# Edits to a minibinder against an Apilactobacillus phage tail assembly chaperone

The target is a phage tail assembly chaperone from Apilactobacillus.

Target sequence: MTEEENQNVTVNDFLAQNVKQPETKEVKFDRFNSPFKIKAINTKELNQLQKDCSTTKRDRRTGQVMKNTDQEMLNNKMVQKALLVPDLTNEELQNSYGTIGDPMGTLNSMLLAGEYADLVQEIQEVSGFESADEMVDDVKK

Starting binder sequence: SEREEISAPFRLRLEGYKLQLAAEYSGRLAAARAMGDTEEGRRAYAEVKRAVHLEFLPEYERAFAEYEEALRELERRQ

This is the structural model for those sequences.
């Protein structure tokens, strides 16, 4: 094989159509007969979510730029991106909770607070995010 | 359960901080590590560590302490 042929074979292994799809996971809650289904969030998606949930303000007196991230919004937008089942845009589903036109309001009416917290955690885990404790320990080295 | 319902707001706040940490800092740490054992790489890594330590860690540790106190209060009521 020539060096160019080896490079082409290597590149082919990384083409989008030749790479395994991101991991999905079922999340079972006892109150529901069917499991929820979630997908992993990739780096591009995460970066976009963070940008969407951050504001930048300039202090009038000092000119300093301050960045604030809305963690509640970040959690909610992550769930919207990652949740595959149920389809929160389904009108019959929304109507059954009285939340027509409000996908996240539907989910929040559907889940107990602990169940929602569990769902958020499961999405982060399937996405392979390093835990805050592990990252803190790493940076303290 | 009552424990899950009472603790959920604290857990969600911590999960939000975890997501912020991943989104804002983990990519910068990886980029610094990719520079290898060079002066530039070590400086970049040190800057990210300093930012995490000064900007993120105090808020995260406060939120974590509040969560732990909520759990201790629940156990005292039993």

All structures and binding effects described here are computed, not measured.

Round 1. With L12V, G16D and A23L in the binder's first helix, predicted affinity falls sharply. In the starting design, L12 rests against target Y116, A117 and V120, G16 grazes target Q71, L74 and N75, and A23 meets target L46 and Q50. The variant has no reliable modelled pose. Larger side chains at 16 and 23 may crowd the target, while valine may reach less far than leucine. The starting design is retained.

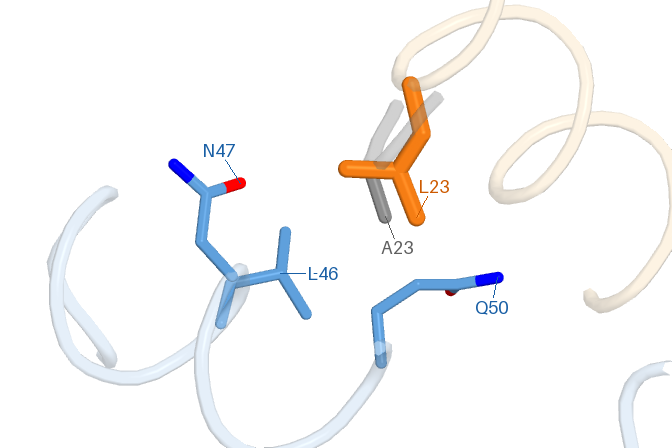
A23L, with the old side chain in gray, the new one in orange, and target L46, N47 and Q50 in blue. These views use one predicted model apiece and draw its polar contacts as dashes; only those that persist from model to model count as bonds in the text.

Round 2. R13N, E15L and R50H together raise predicted affinity by a large margin. Binder L15 keeps glutamate's packing against target V120 and Q121 and its backbone hydrogen bond to Q124, giving up the side-chain bond. Leucine plausibly suits the nonpolar V120 better than a charge does. Binder positions 13 and 50 make no steady contact before or after, although no edit is isolated. All three carry forward in the best design so far.

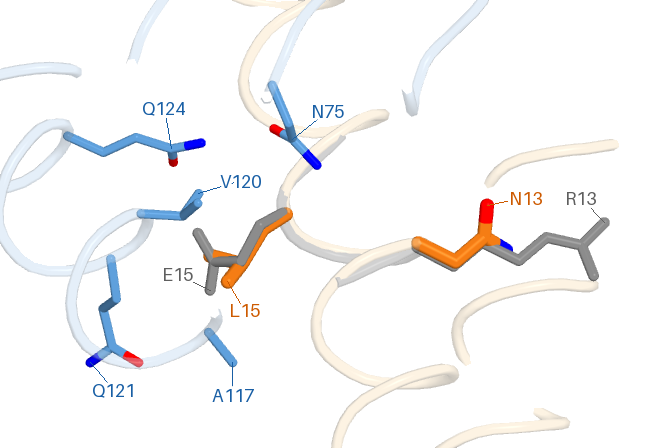
E15L and R13N, shown with target A117, V120, Q121 and Q124.

Round 3. The variant with L15Y, L21Y and E24Q comes out far behind in the prediction. Binder Y15 adds a hydrogen bond to target Q121, but Y21 loses leucine's packing against target A132 and M135. The neutral Q24 also gives up the salt bridge to target K67. These losses probably outweigh the added bond.

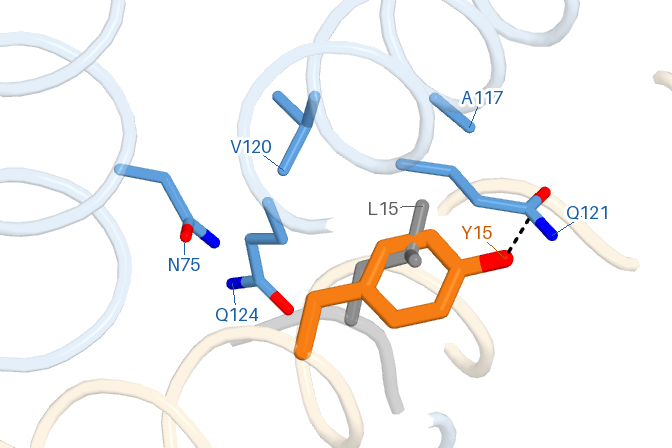
L15Y beside target V120, Q121 and Q124.

Round 4. R11E and L21A send predicted affinity steeply down. Binder R11 forms a salt bridge with target D118 and a hydrogen bond with Q121, whereas E11 only brushes target A117 and may be repelled by D118. Alanine at 21 retains little of leucine's contact with target A132 and M135. The binder also shifts on the target.

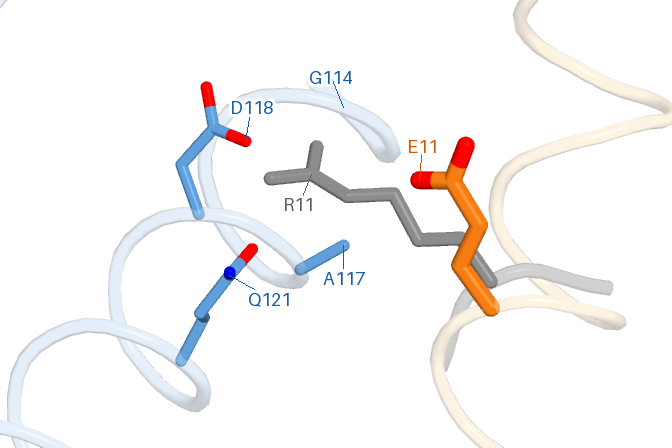
R11E with target A117, D118 and Q121.

Round 5. After A8P, A22P and E61Q, predicted affinity falls greatly. The original alanines lie against target A113 and F129, respectively, and E61 on the binder's second helix pairs with target K140. The variant cannot be placed with confidence. Proline lacks the backbone NH used in helical hydrogen bonds, so the first helix may distort, and glutamine cannot form the salt bridge.

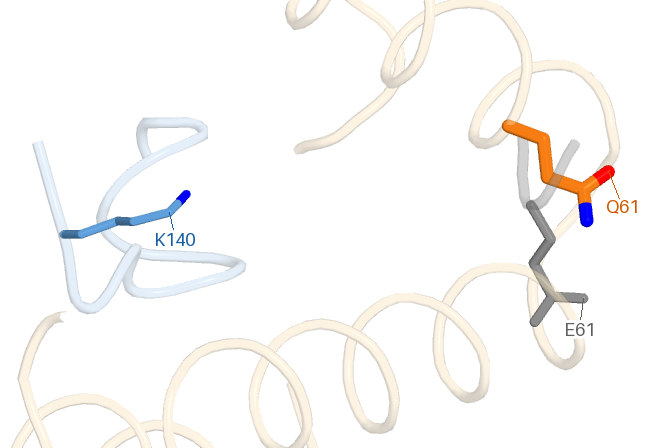
E61Q and target K140.

Round 6. R11Q with E24R comes out behind in the prediction. Binder Q11 still touches target A117 and bonds to Q121, but loses the salt bridge to D118. Binder R24 bonds to target T69 in place of glutamate's contacts with Q50 and K67. Hydrogen bonds appear not to compensate for the lost charge pairing.

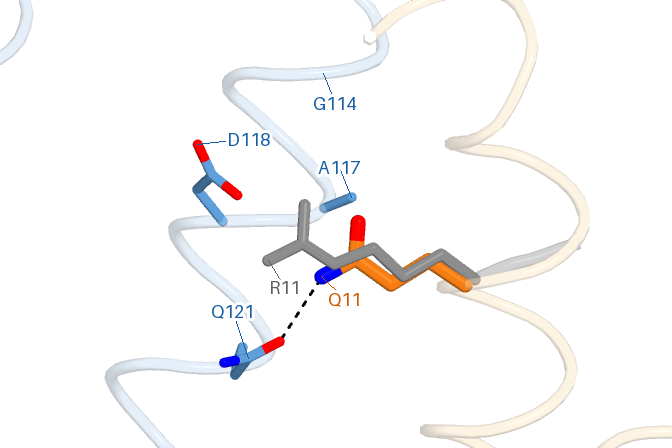
R11Q near target A117, D118 and Q121.

Round 7. L21P, L57T and Y60L produce a large fall in predicted affinity. In the best design so far, binder L21, L57 and Y60 together cover target A132, M135, V136 and K140, and Y60 hydrogen bonds to target D133. No dependable pose emerges for the variant. A proline within the first helix and smaller side chains on the second could both undermine this largely nonpolar packing.

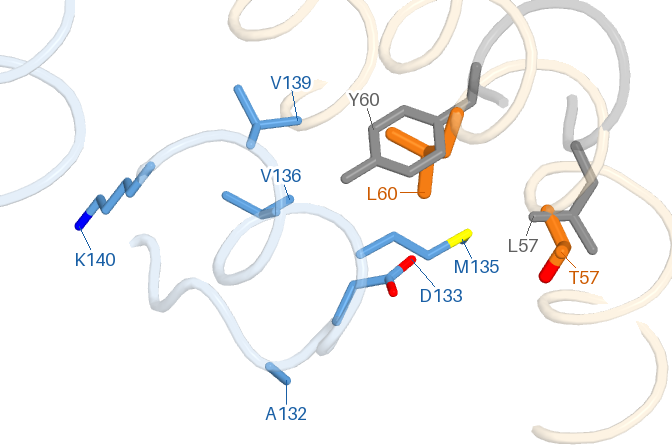
Y60L and L57T with target A132, D133, V136 and K140.

Round 8. With R33S and K49Y, predicted affinity falls. Binder K49 lies against target V139 and bonds to the backbone of K141, while Y49 bonds to target E130 and D138 instead. Serine at 33 loses only a marginal contact with target D138. Binder L21 also leaves target A132 and M135, suggesting an unfavorable exchange of nonpolar packing for polar contacts.

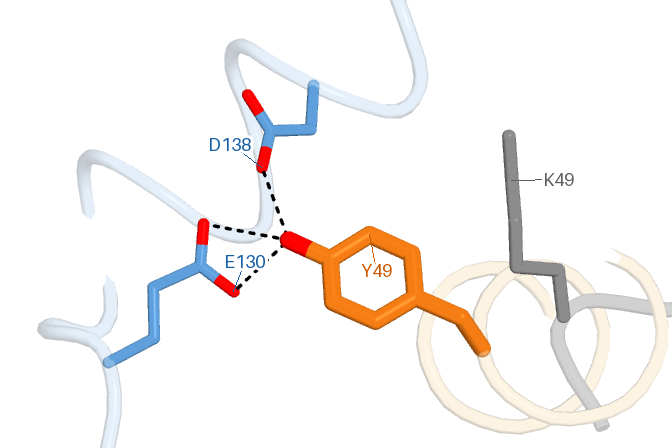
K49Y with target E130 and D138, the old binder superimposed on the new pose.

Round 9. A8N and S26D leave the design far behind in the prediction. Binder N8 keeps alanine's contact with target A113, but D26 loses serine's contact with target M135. A carboxylate is probably a poor neighbor for methionine, though the modest contact changes do not fully explain so large a fall.

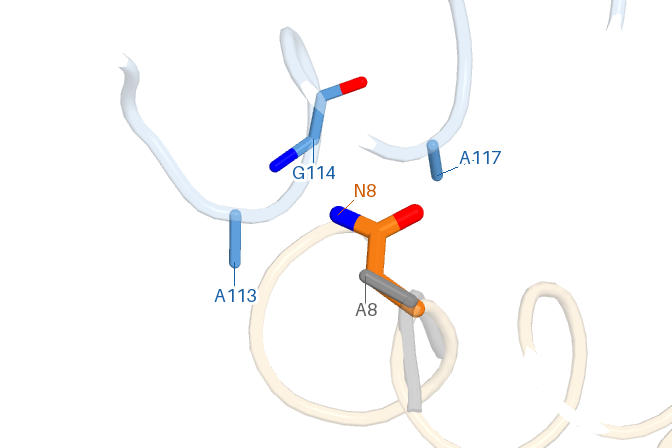
A8N beside target A113, G114 and A117.

Round 10. Combining Q20M, L21E and E24D lowers predicted affinity sharply. The variant's pose is too uncertain to assign contacts. Methionine cannot reproduce binder Q20's hydrogen bond to target Q71, and glutamate at 21 brings a charge toward the nonpolar target A132 and M135. Aspartate at 24 keeps its charge but may be too short to reach target K67.

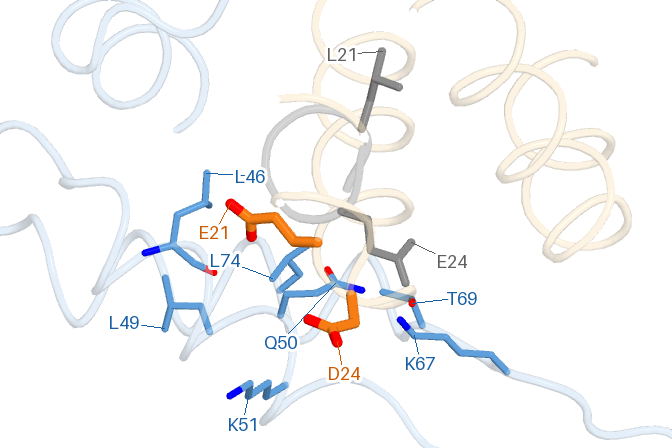
L21E and E24D with target L46, Q50, K67 and T69, the variant superimposed on the earlier design's pose.

Round 11. The pair L15S and A22L comes out behind in the prediction. Binder S15 keeps the backbone bond to target Q124 but loses the packing against V120 and Q121. Binder L22 retains target F129 and adds A132. That extra contact apparently does not offset the loss at 15 and the reduced contacts of binder R11.

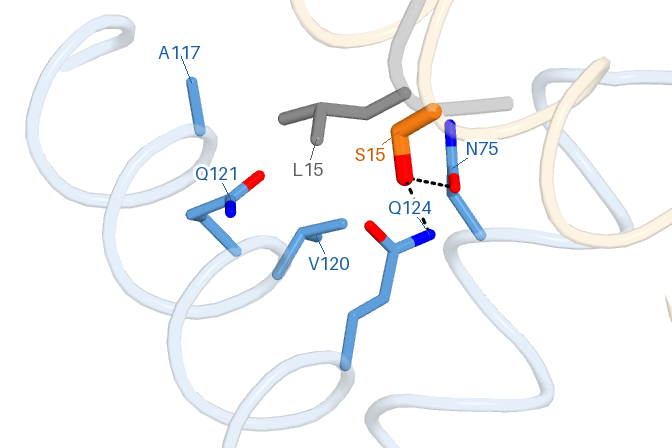
L15S with target V120, Q121 and Q124.

Round 12. R33V, L57M and Y60F lower predicted affinity. Binder M57 adds target V139 to leucine's contacts with V136 and K140, and V33 loses a faint contact with target D138. Lacking tyrosine's hydroxyl, binder F60 drops the hydrogen bond to target D133, and it also leaves A132. The loss at 60 is a plausible cause, but is not tested alone.

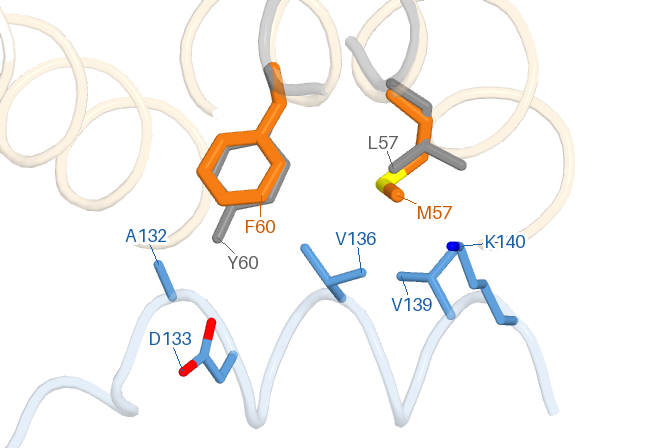
L57M and Y60F with target A132, D133, V136, V139 and K140.

Round 13. With R11E, G16R and Y17F, the design falls far behind in the prediction. No trustworthy pose results. Glutamate at 11 again removes the partner of target D118, and arginine at 16 adds bulk where glycine skims target Q71, L74 and N75. The effect at binder position 17, where tyrosine touches target Q71, cannot be separated from these.

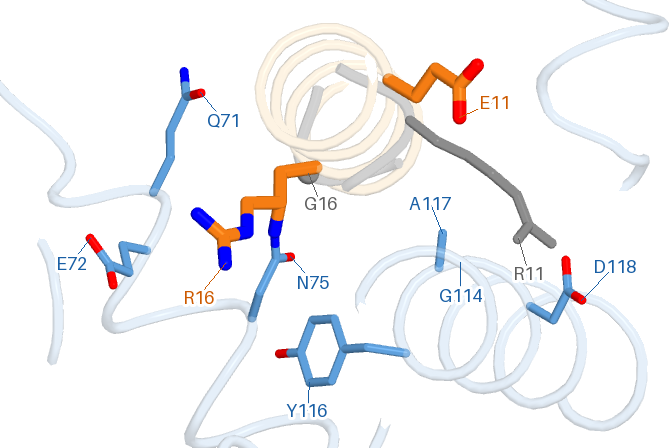
R11E and G16R with target Q71, N75, A117 and D118.

Round 14. L15Q, G16T and L19F bring a steep fall in predicted affinity. Binder L19 normally sits among target L46, L74, M78 and F129, a hydrophobic pocket that may not fit a rigid aromatic ring. Glutamine returns polarity to position 15, and threonine adds a branched side chain at 16. Without a reliable pose for the variant, these explanations remain tentative.

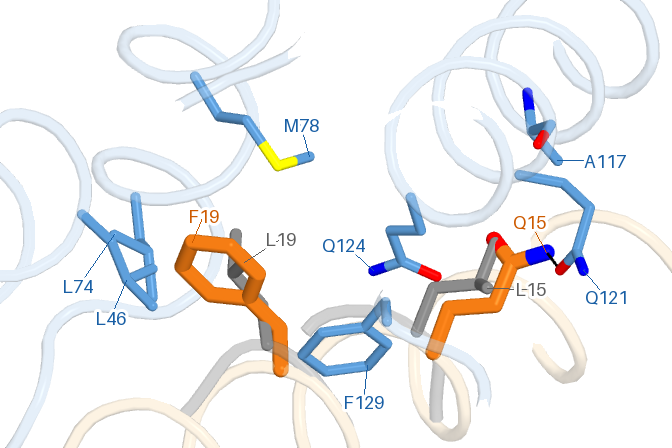
L19F and L15Q with target L46, L74, M78, Q121 and F129.

Round 15. Following L57S and E61Q, predicted affinity falls. Binder L57 lies against target V136 and K140, and E61 pairs with that same lysine. Neither replacement holds a steady contact, and binder K49 loses target V139 and K141. The second helix seems to rely on both nonpolar bulk and negative charge here.

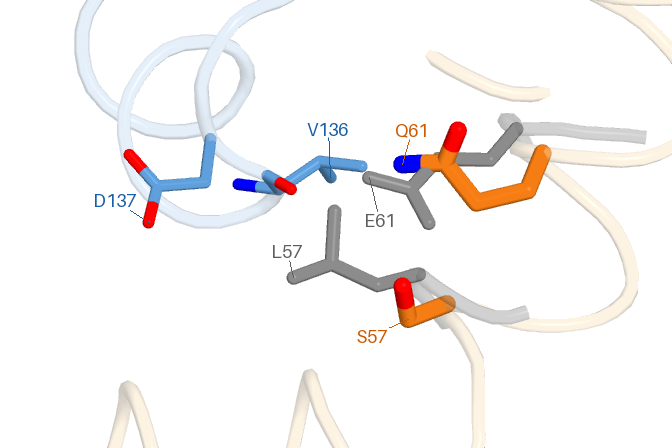
L57S and E61Q with target V136 and D137, the old binder superimposed on the new pose.

Round 16. G16Q, S26P and Y45K come out behind in the prediction. Binder Q16 gains packing against target Q71 and N75, but binder L12 loses its backbone bond to N75. Proline at 26 only grazes target M135, and K45 loses tyrosine's slight contact with target D138. A side chain can thus be accommodated at 16, though perhaps at a cost to its neighbors.

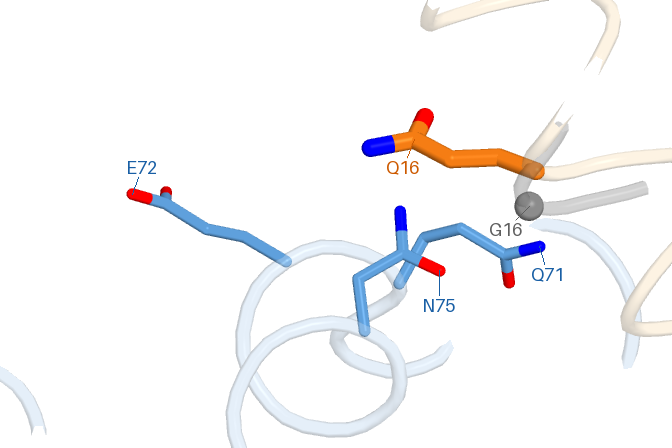
G16Q beside target Q71, E72 and N75.

Round 17. With L15Y and A23G, predicted affinity falls. Binder Y15 keeps leucine's contacts, reaches target A117 and bonds to Q121, while G23 gives up most of alanine's packing against target L46 and Q50. Binder R11 also loses packing against target D118. The contacts do not reveal which edit is responsible.

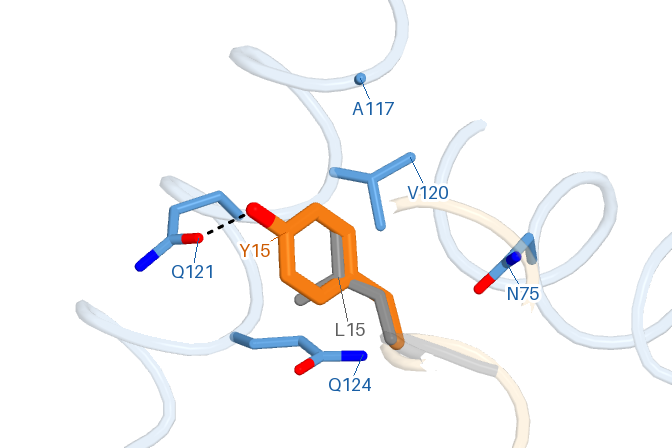
L15Y with target A117, V120, Q121 and Q124.

Round 18. With Y17F and A23G, predicted affinity rises. Binder F17 touches target Q71 as tyrosine does, and G23 only skims target L46, N47 and Q50. Binder E24 loses its hydrogen bond to Q50, but on the second helix L54 gains target Q64 and M66, and E55 also meets M66. These additions may explain the rise. Because A23G also appears in round 17, it cannot be credited alone. Both edits carry forward.

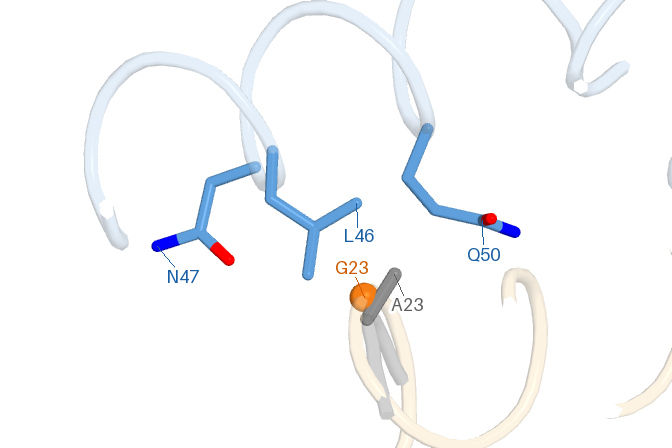
A23G beside target L46, N47 and Q50.

The best design overall is that of round 18, carrying R13N, E15L, Y17F, A23G and R50H. It comes out far ahead of the start in the prediction, with a confidently modelled interface.

Final binder sequence: SEREEISAPFRLNLLGFKLQLAGEYSGRLAAARAMGDTEEGRRAYAEVKHAVHLEFLPEYERAFAEYEEALRELERRQ

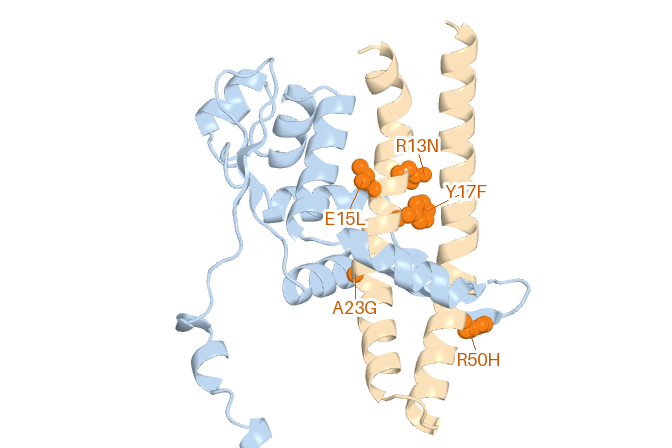
The final complex, with the target in pale blue, the binder in pale orange and side chains that differ from the start as orange spheres.

For this target, the predictions favor a nonpolar core on the binder's first helix. Binder L12 and L15 cover the surface around target V120, L19 occupies the pocket of target L46, L74, M78 and F129, and L21 meets target A132 and V136. Small residues at binder positions 8, 16, 22, 23 and 26 accompany this core, with phenylalanine at 17 favored in combination with glycine at 23. On the second helix, K49, V52 and L57 pack around target V139 and K140, while L54 and E55 reach target M66.

Around this packing, the predictions favor complementary polar groups: binder R11 and R33 opposite target D118 and D138, binder E24 and E61 opposite target K67 and K140, and binder Q20 bonded to target T69 and Q71. They disfavor prolines within the first helix, neutralized or reversed charges at binder 11, 24 and 61, and polar residues at 15, 21 and 57, including tyrosine at 15 and 21. Since every round combines edits, each single-position preference remains an inference.